# Antibody mutations against a HicB family antitoxin

The target is a type II toxin-antitoxin system HicB family antitoxin: MKHITITAELIKEEEGGYTVYCPELDVYTQGDDIEDAIKNLKEAAELHIEELGIENIKLKEIQRRQIEMVV

The starting antibody Fv, with heavy (HC) and light (LC) chains each numbered sequentially, is: VH: EVQLVESGGGVVQPGGSLRLSCAASGFTFSDYDMHWVRQAPGKGLEWVSVIKYKGGKKYYADSVKGRFSISRDDSKNSLYLQMNSLRTEDTALYYCAKNGSTTGRLRPLLELAILVWGQGTTVTVSS VL: QSVLTQPPSASGTPGQRVTISCSGSSSNIGRMPINWYQQLPGTAPKLLIYSAIYRASGVPDRFSGSKSGTSASLAISGLQSEDEADYYCAARLSGGRAVFGGGTKLTVL

A model of the two together, with the target as the first chain:
Amino acid sequence: MKHITITAELIKEEEGGYTVYCPELDVYTQGDDIEDAIKNLKEAAELHIEELGIENIKLKEIQRRQIEMVV
Amino acid sequence: EVQLVESGGGVVQPGGSLRLSCAASGFTFSDYDMHWVRQAPGKGLEWVSVIKYKGGKKYYADSVKGRFSISRDDSKNSLYLQMNSLRTEDTALYYCAKNGSTTGRLRPLLELAILVWGQGTTVTVSS
Amino acid sequence: QSVLTQPPSASGTPGQRVTISCSGSSSNIGRMPINWYQQLPGTAPKLLIYSAIYRASGVPDRFSGSKSGTSASLAISGLQSEDEADYYCAARLSGGRAVFGGGTKLTVL
Repeated sequence: MKHITITAELIKEEEGGYTVYCPELDVYTQGDDIEDAIKNLKEAAELHIEELGIENIKLKEIQRRQIEMVV
Repeated sequence: EVQLVESGGGVVQPGGSLRLSCAASGFTFSDYDMHWVRQAPGKGLEWVSVIKYKGGKKYYADSVKGRFSISRDDSKNSLYLQMNSLRTEDTALYYCAKNGSTTGRLRPLLELAILVWGQGTTVTVSS
Repeated sequence: QSVLTQPPSASGTPGQRVTISCSGSSSNIGRMPINWYQQLPGTAPKLLIYSAIYRASGVPDRFSGSKSGTSASLAISGLQSEDEADYYCAARLSGGRAVFGGGTKLTVL
């Protein structure tokens, strides 16, 4: 069993539900709520890894910062 | 086998109205978002509208908003497009299309695609 | 809906590899689910590639998709005469909305 950690970037949509993106794998999907979106992302990521093969995937390093702006 | 059969096309004058129908078979119609996509003669594809299966929300391209109305009747496995205030630029072949999977392991990716298309029905708006 | 730009035409000879590009107006295409459709003359469109890289069921492996942060590409290797068609990229927007590129007419010489 090999464990990897991926990021779920969630955007709540005006029409309801969430768009979710994994920057490490460049995978997109969506869900009705946060739990559903994370579940769908995990499934989409698993499919992505199966299609490409884990040995052929280079996980991107992700750094996050919050930047305060005056508007 | 998924089949989508459009009907209701014809020739109308500008300002006229038409109602397109799409008869669906081979899948559980009530479980899928459904689309209309059009193609003017010699031109590319233009997405027109979608009606979602959950809650029945409707979305339209800006070019048709306020003039076209999408609807569905799940008991008849039918999709409709009411087209009012027609203009010459609405002349096109109109396709009925089924959105991708709502089940299965490919769902998180296939539900992001328009999957199956009918053969279309022709609308001509001319004076 | 001028969001997605494709070359209007492409050509190749049998056996060659041809690529068709699809670029967004703001270089944001890398964050969109991109699909590719084939439209053979006189027929309805058919899904070839979904989510940029996955072949739809029944699509030969000589068709492949790729995406970078600025564009998506469809590649056809081992070009065959039956590949002569119009090809469209499409982006999925929120709410199930979609936008299509202008299309590329592929001629096999």

All structures here are computed rather than measured, so every effect on binding is a prediction.

## LC G95H

Is LC G95H predicted to be an improvement or a regression over the baseline, our starting design? Neither; it performs on par. In CDR-L3, Gly95 hydrogen-bonds through its backbone to target Glu15. Histidine instead rests against target Glu13 and Glu15, apparently an even trade. Glycine stays.

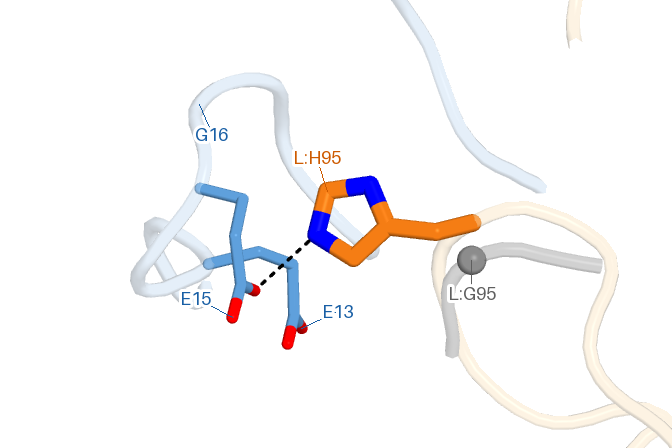
LC G95H near target Glu13 and Glu15, with the old side chain gray, the new one orange and target residues blue. Here and below, any dashes link polar atoms that lie close in one sampled model; the discussion ignores those that don't recur across predictions.

## HC P108V

What does HC P108V do to predicted affinity? It raises it. Valine keeps this CDR-H3 position's backbone hydrogen bond to target Thr29 and its packing on Asn40, and also reaches Glu43 and Ala44. A snugger fit against that helix probably outweighs the lost contacts of HC Leu109 with target Ala44 and LC Gly95 with target Glu15. This mutant becomes the baseline.

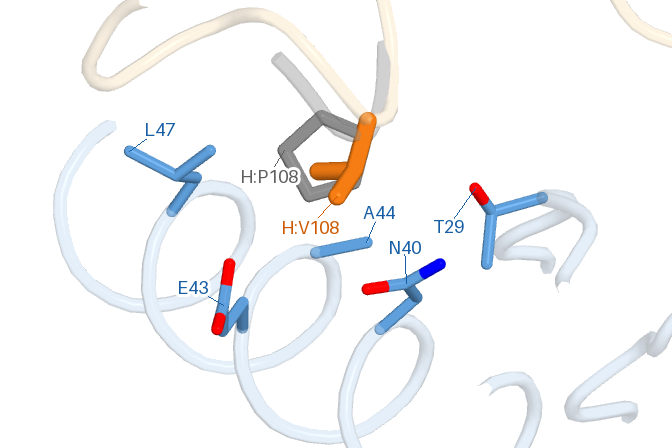
HC P108V with target Thr29, Asn40, Glu43 and Ala44.

## LC M32R

True or false: LC M32R is expected to favor binding. False; it makes little difference. Met32 in CDR-L1 only grazes target Tyr28, whereas arginine lies against it and forms a hydrogen bond. The cost of desolvating a charge may cancel that benefit. Methionine stays.

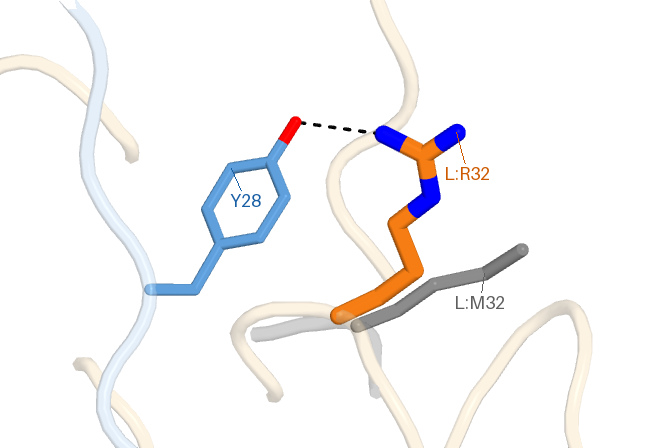
LC M32R beside target Tyr28.

## LC P33N

Say we engineer in LC P33N: gain, loss or no real change in modelled binding? A loss. Both residues sit against target Tyr28, so the contacts offer no explanation. Proline may help by stiffening CDR-L1 and offering a nonpolar face to the aromatic ring. It stays.

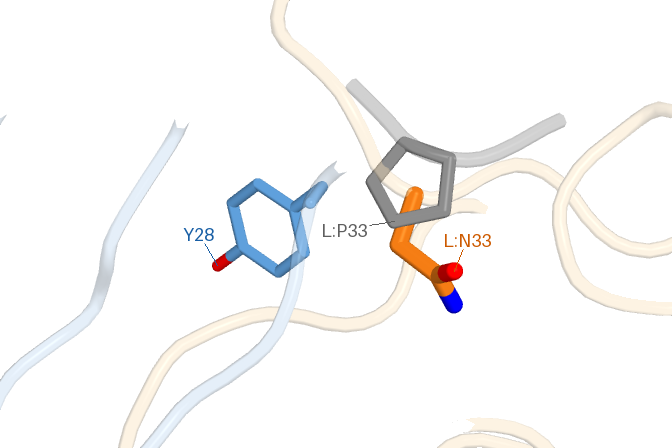
LC P33N beside target Tyr28.

## HC V108I

Is HC V108I a predicted upgrade? No, a downgrade. Isoleucine keeps the backbone bond to target Thr29 and now packs there too, but loses Ala44. LC Tyr54 also slips off target Leu47. The extra carbon may be too much for this space, so valine stays.

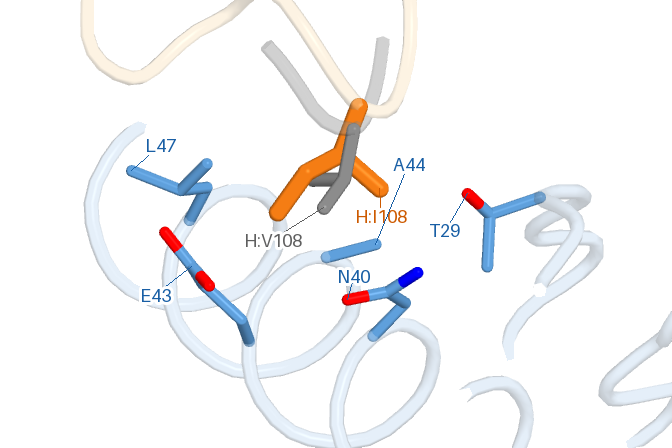
HC V108I among target Thr29, Asn40, Glu43 and Ala44.

## LC P33Q

In modelled binding, is LC P33Q an improvement or a regression? A regression. Glutamine still touches target Tyr28, and the LC Gly30 backbone gains a hydrogen bond to target Tyr21. As with asparagine, giving up proline's rigid, nonpolar ring is the plausible cost. The baseline stands.

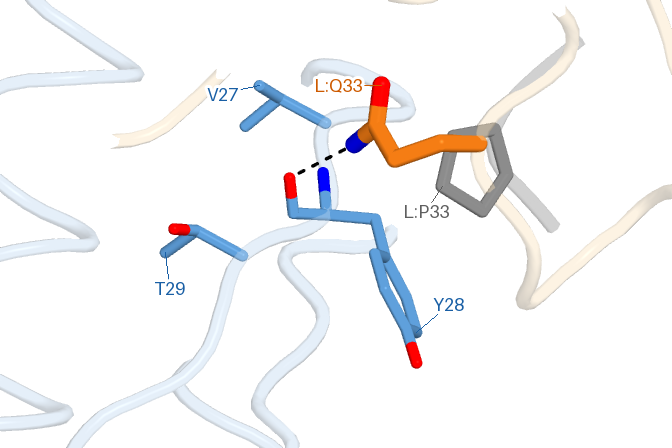
LC P33Q near target Val27, Tyr28 and Thr29.

## HC R105F and LC Y54Q/R92H

What do HC R105F and LC Y54Q/R92H together do to predicted affinity? They leave it about the same. HC Phe105 keeps contact with target Leu47 but gives up the Glu50 salt bridge. In CDR-L2, Gln54 retains tyrosine's hydrogen bond to the target Leu47 backbone and its packing on Glu51. LC His92 loses a faint touch on target Gln30. New contacts, including a hydrogen bond from LC Ser51 to target His48, may compensate. None of these mutations is kept.

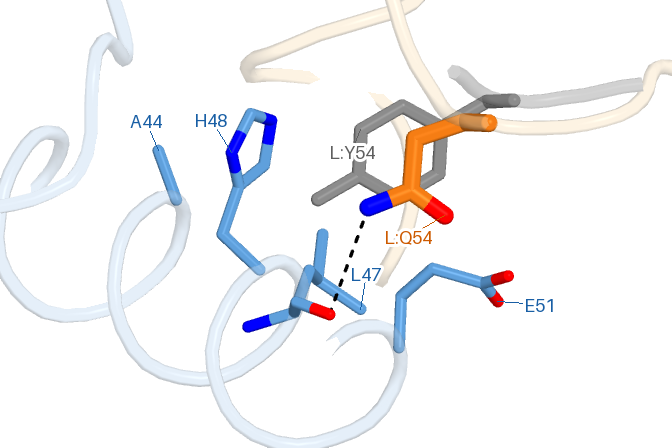
LC Y54Q with target Leu47, His48 and Glu51.

## HC R105I

True or false: HC R105I should favor binding in the model. False; it strongly disfavors it. Arginine lies on target Leu47 and pairs with Glu50, but the isoleucine mutant cannot be placed reliably on the target. Phenylalanine was tolerated without that salt bridge, albeit alongside other mutations, so isoleucine's branching near the backbone may be part of the trouble. Arginine stays.

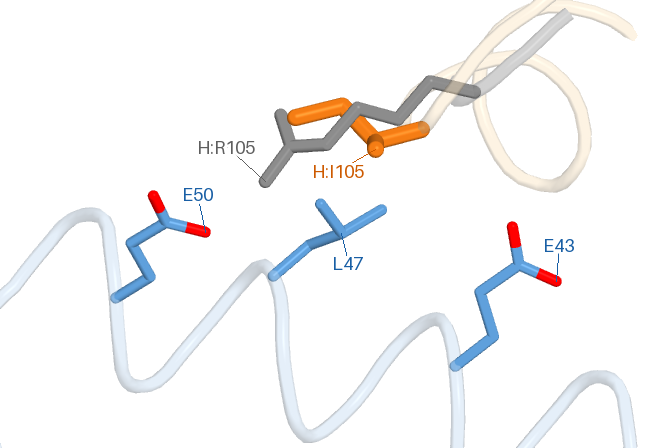
HC R105I near target Glu43, Leu47 and Glu50.

## HC S101G

Suppose we introduce HC S101G: gain, loss or no real change in predicted binding? A loss. Neither residue contacts the target consistently, though LC Tyr54 loses its packing on target Leu47. Glycine may loosen CDR-H3, an indirect effect the contacts cannot confirm. Serine stays.

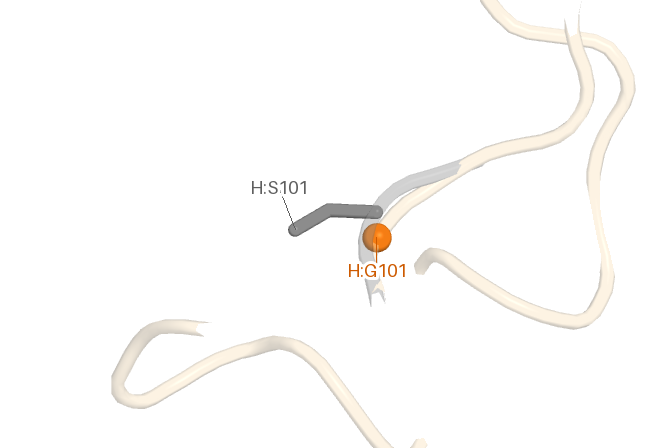
HC S101G, with no target residue close enough to draw.

## HC L106Y

Is HC L106Y an upgrade in the model? Yes, an upgrade. Tyrosine, like leucine, covers target Leu47, perhaps more fully with its broad ring. Elsewhere, HC Lys52, Lys57 and Leu109 gain packing on target Glu15, Glu14 and Ala44 respectively, while LC Tyr54 loses it on Leu47. The benefit may therefore be partly indirect. This mutant becomes the baseline.

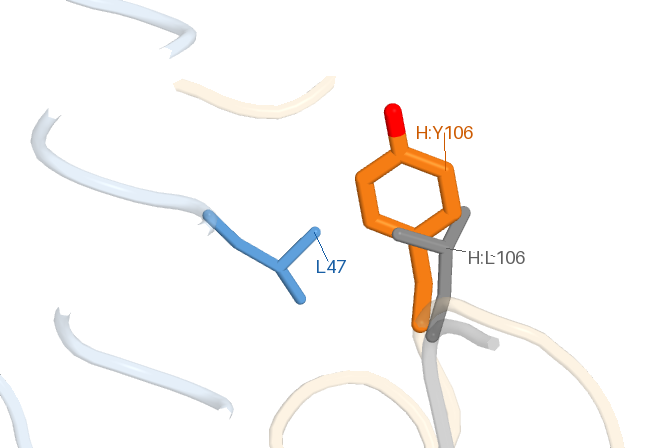
HC L106Y beside target Leu47.

## HC R105K/L109I/L112Q

Is HC R105K/L109I/L112Q a predicted improvement or a regression? A large regression. Lys105 preserves the contacts with target Leu47 and Glu50, and Ile109 adds Leu47 to its contact with Ala44. Gln112, however, keeps only Tyr28 from the target's Tyr28–Gln30 stretch, and LC Ser94 loses a hydrogen bond to target Glu13. A polar replacement for HC Leu112 is a reasonable suspect, but this mutant cannot isolate it. The baseline stands.

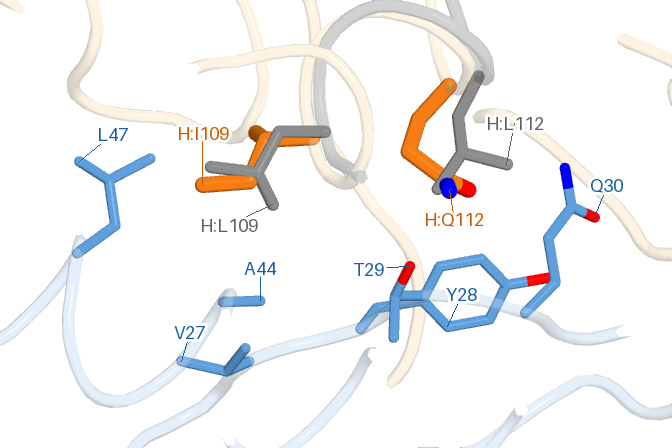
HC L109I/L112Q with target Tyr28, Thr29, Gln30, Ala44 and Leu47.

## LC M32R with HC Tyr106 in place

What does LC M32R do to the current baseline's predicted affinity? It leaves it essentially alone. Methionine already packs on target Tyr28 here, and arginine adds a hydrogen bond. Around target Glu14 and Glu15, HC Lys52 and Lys57 lose contacts while HC Tyr59 gains packing, so the shifts may balance. Methionine stays.

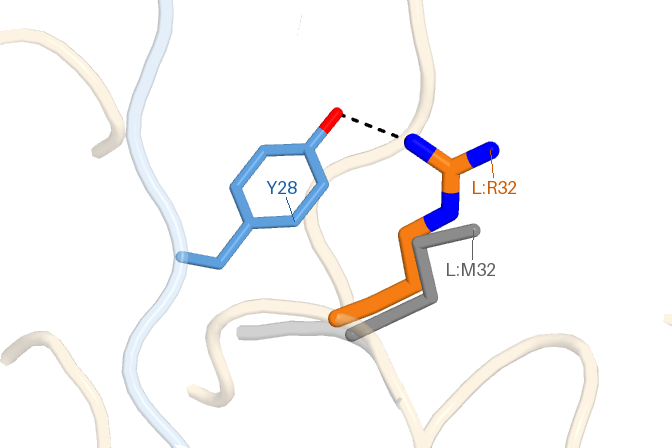
LC M32R next to target Tyr28.

## HC V108A/L109F and LC R92K

True or false: HC V108A/L109F with LC R92K is expected to favor binding. False; it disfavors it heavily. HC Ala108 keeps the backbone bond to target Thr29 but loses all of valine's packing. The bulkier HC Phe109 reaches target Val27 and Leu47 as well as Ala44. LC Lys92 hydrogen-bonds to target Gln30 but, unlike arginine, not to Tyr28. An underfilled space, crowding and the lost bond could each contribute. Nothing is carried forward.

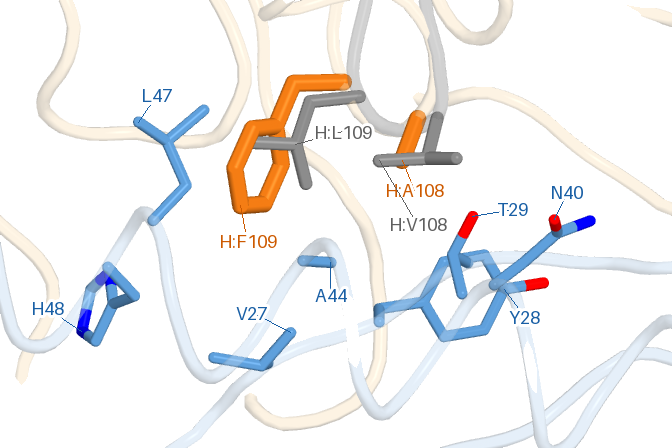
HC V108A/L109F with target Val27, Thr29, Asn40, Ala44 and Leu47.

## HC Y106F

Say we make HC Y106F: gain, loss or no real change in computed binding? A loss. The ring still meets target Leu47, while HC Lys52 loses packing on target Glu15. Tyrosine's hydroxyl seems to matter, although it has no steady target partner in the baseline to explain why. Tyrosine stays.

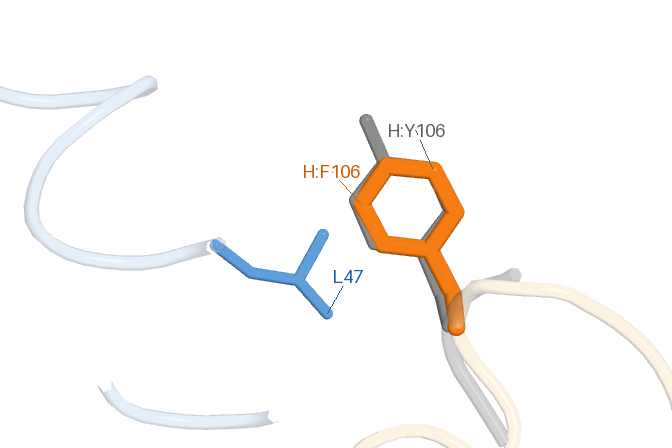
HC Y106F beside target Leu47.

## HC K52R/Y53R and LC M32R

Is HC K52R/Y53R with LC M32R a predicted upgrade? Yes, it is. In CDR-H2, Arg52 keeps lysine's packing and salt bridge with target Glu15, and Arg53 brushes target Gln30, where tyrosine made no lasting contact. LC Arg32 again hydrogen-bonds to target Tyr28. Added positive charge may suit this acidic target. Because LC M32R alone was neutral, the gain probably involves the HC mutations, separately or in combination. All three enter the baseline.

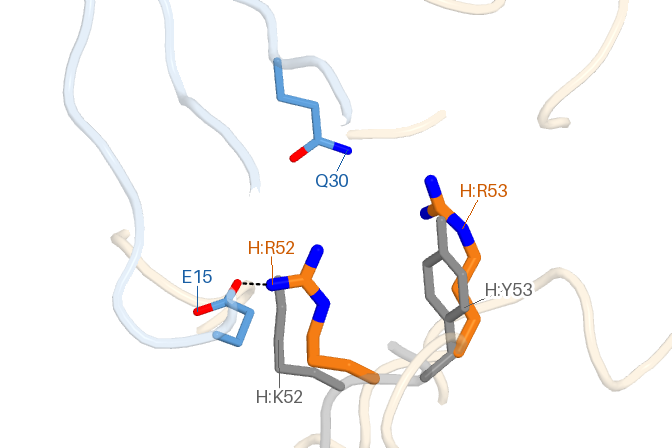
HC K52R/Y53R near target Glu15 and Gln30.

## HC L112A

For modelled binding, is HC L112A an improvement or a regression? A large regression. Leucine rests on target Tyr28 and Gln30, and alanine is too short to hold either. Hydrogen bonds from HC Arg107 to target Asn40 and LC Arg92 to target Gln30 also vanish, suggesting that leucine supports the surrounding interface. It stays.

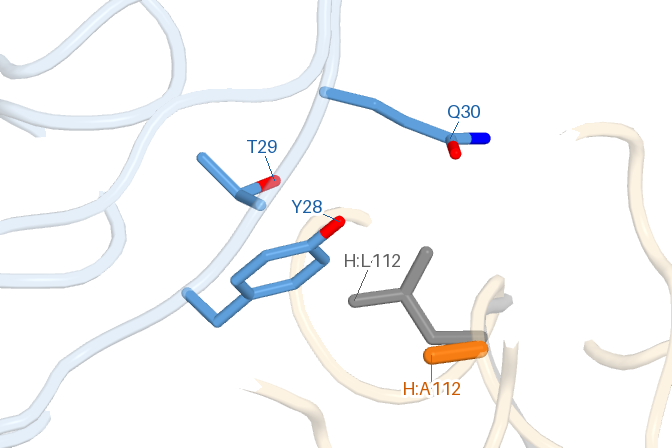
HC L112A facing target Tyr28, Thr29 and Gln30.

## The resulting design

The best design carries HC K52R/Y53R/L106Y/P108V and LC M32R. Its predicted binding is far better than the starting design's, with moderate confidence in the modelled interface.

Its sequence is: VH: EVQLVESGGGVVQPGGSLRLSCAASGFTFSDYDMHWVRQAPGKGLEWVSVIRRKGGKKYYADSVKGRFSISRDDSKNSLYLQMNSLRTEDTALYYCAKNGSTTGRYRVLLELAILVWGQGTTVTVSS VL: QSVLTQPPSASGTPGQRVTISCSGSSSNIGRRPINWYQQLPGTAPKLLIYSAIYRASGVPDRFSGSKSGTSASLAISGLQSEDEADYYCAARLSGGRAVFGGGTKLTVL

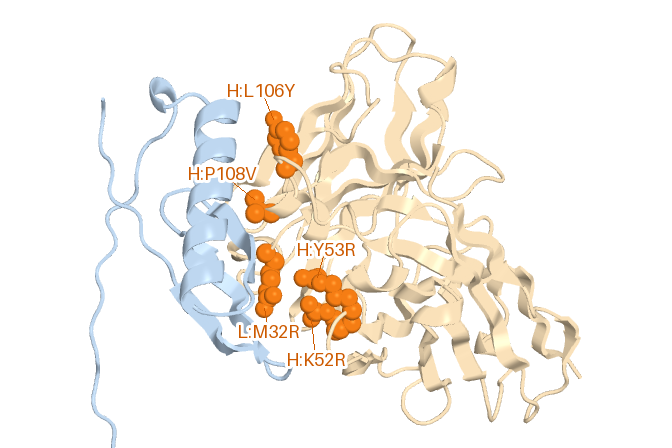
The final complex, with the target pale blue, the binder pale orange and side chains that differ from the start as orange spheres.

## What this target wants

The predictions favor a closely fitted CDR-H3 spanning the target's Tyr28–Gln30 strand and the helix around Asn40–Leu47. Valine suits HC 108, tyrosine suits HC 106 over target Leu47, and HC 112 appears to need leucine's nonpolar bulk. Proline is preferred at LC 33, against target Tyr28.

Around this core, the modelled interface pairs positive side chains with target acids: HC Arg52 with Glu15, HC Lys57 with Glu14, HC Arg105 with Glu50, HC Arg107 with Glu43, LC Arg31 with Glu9 and LC Lys67 with Asp26. Most of these pairs are not tested individually, and an extra polar contact need not help, as LC M32R alone shows.

The predictions most strongly discourage isoleucine at HC 105 and alanine at HC 112. They also weigh against isoleucine at HC 108, phenylalanine at HC 106, glycine at HC 101 and amide side chains at LC 33.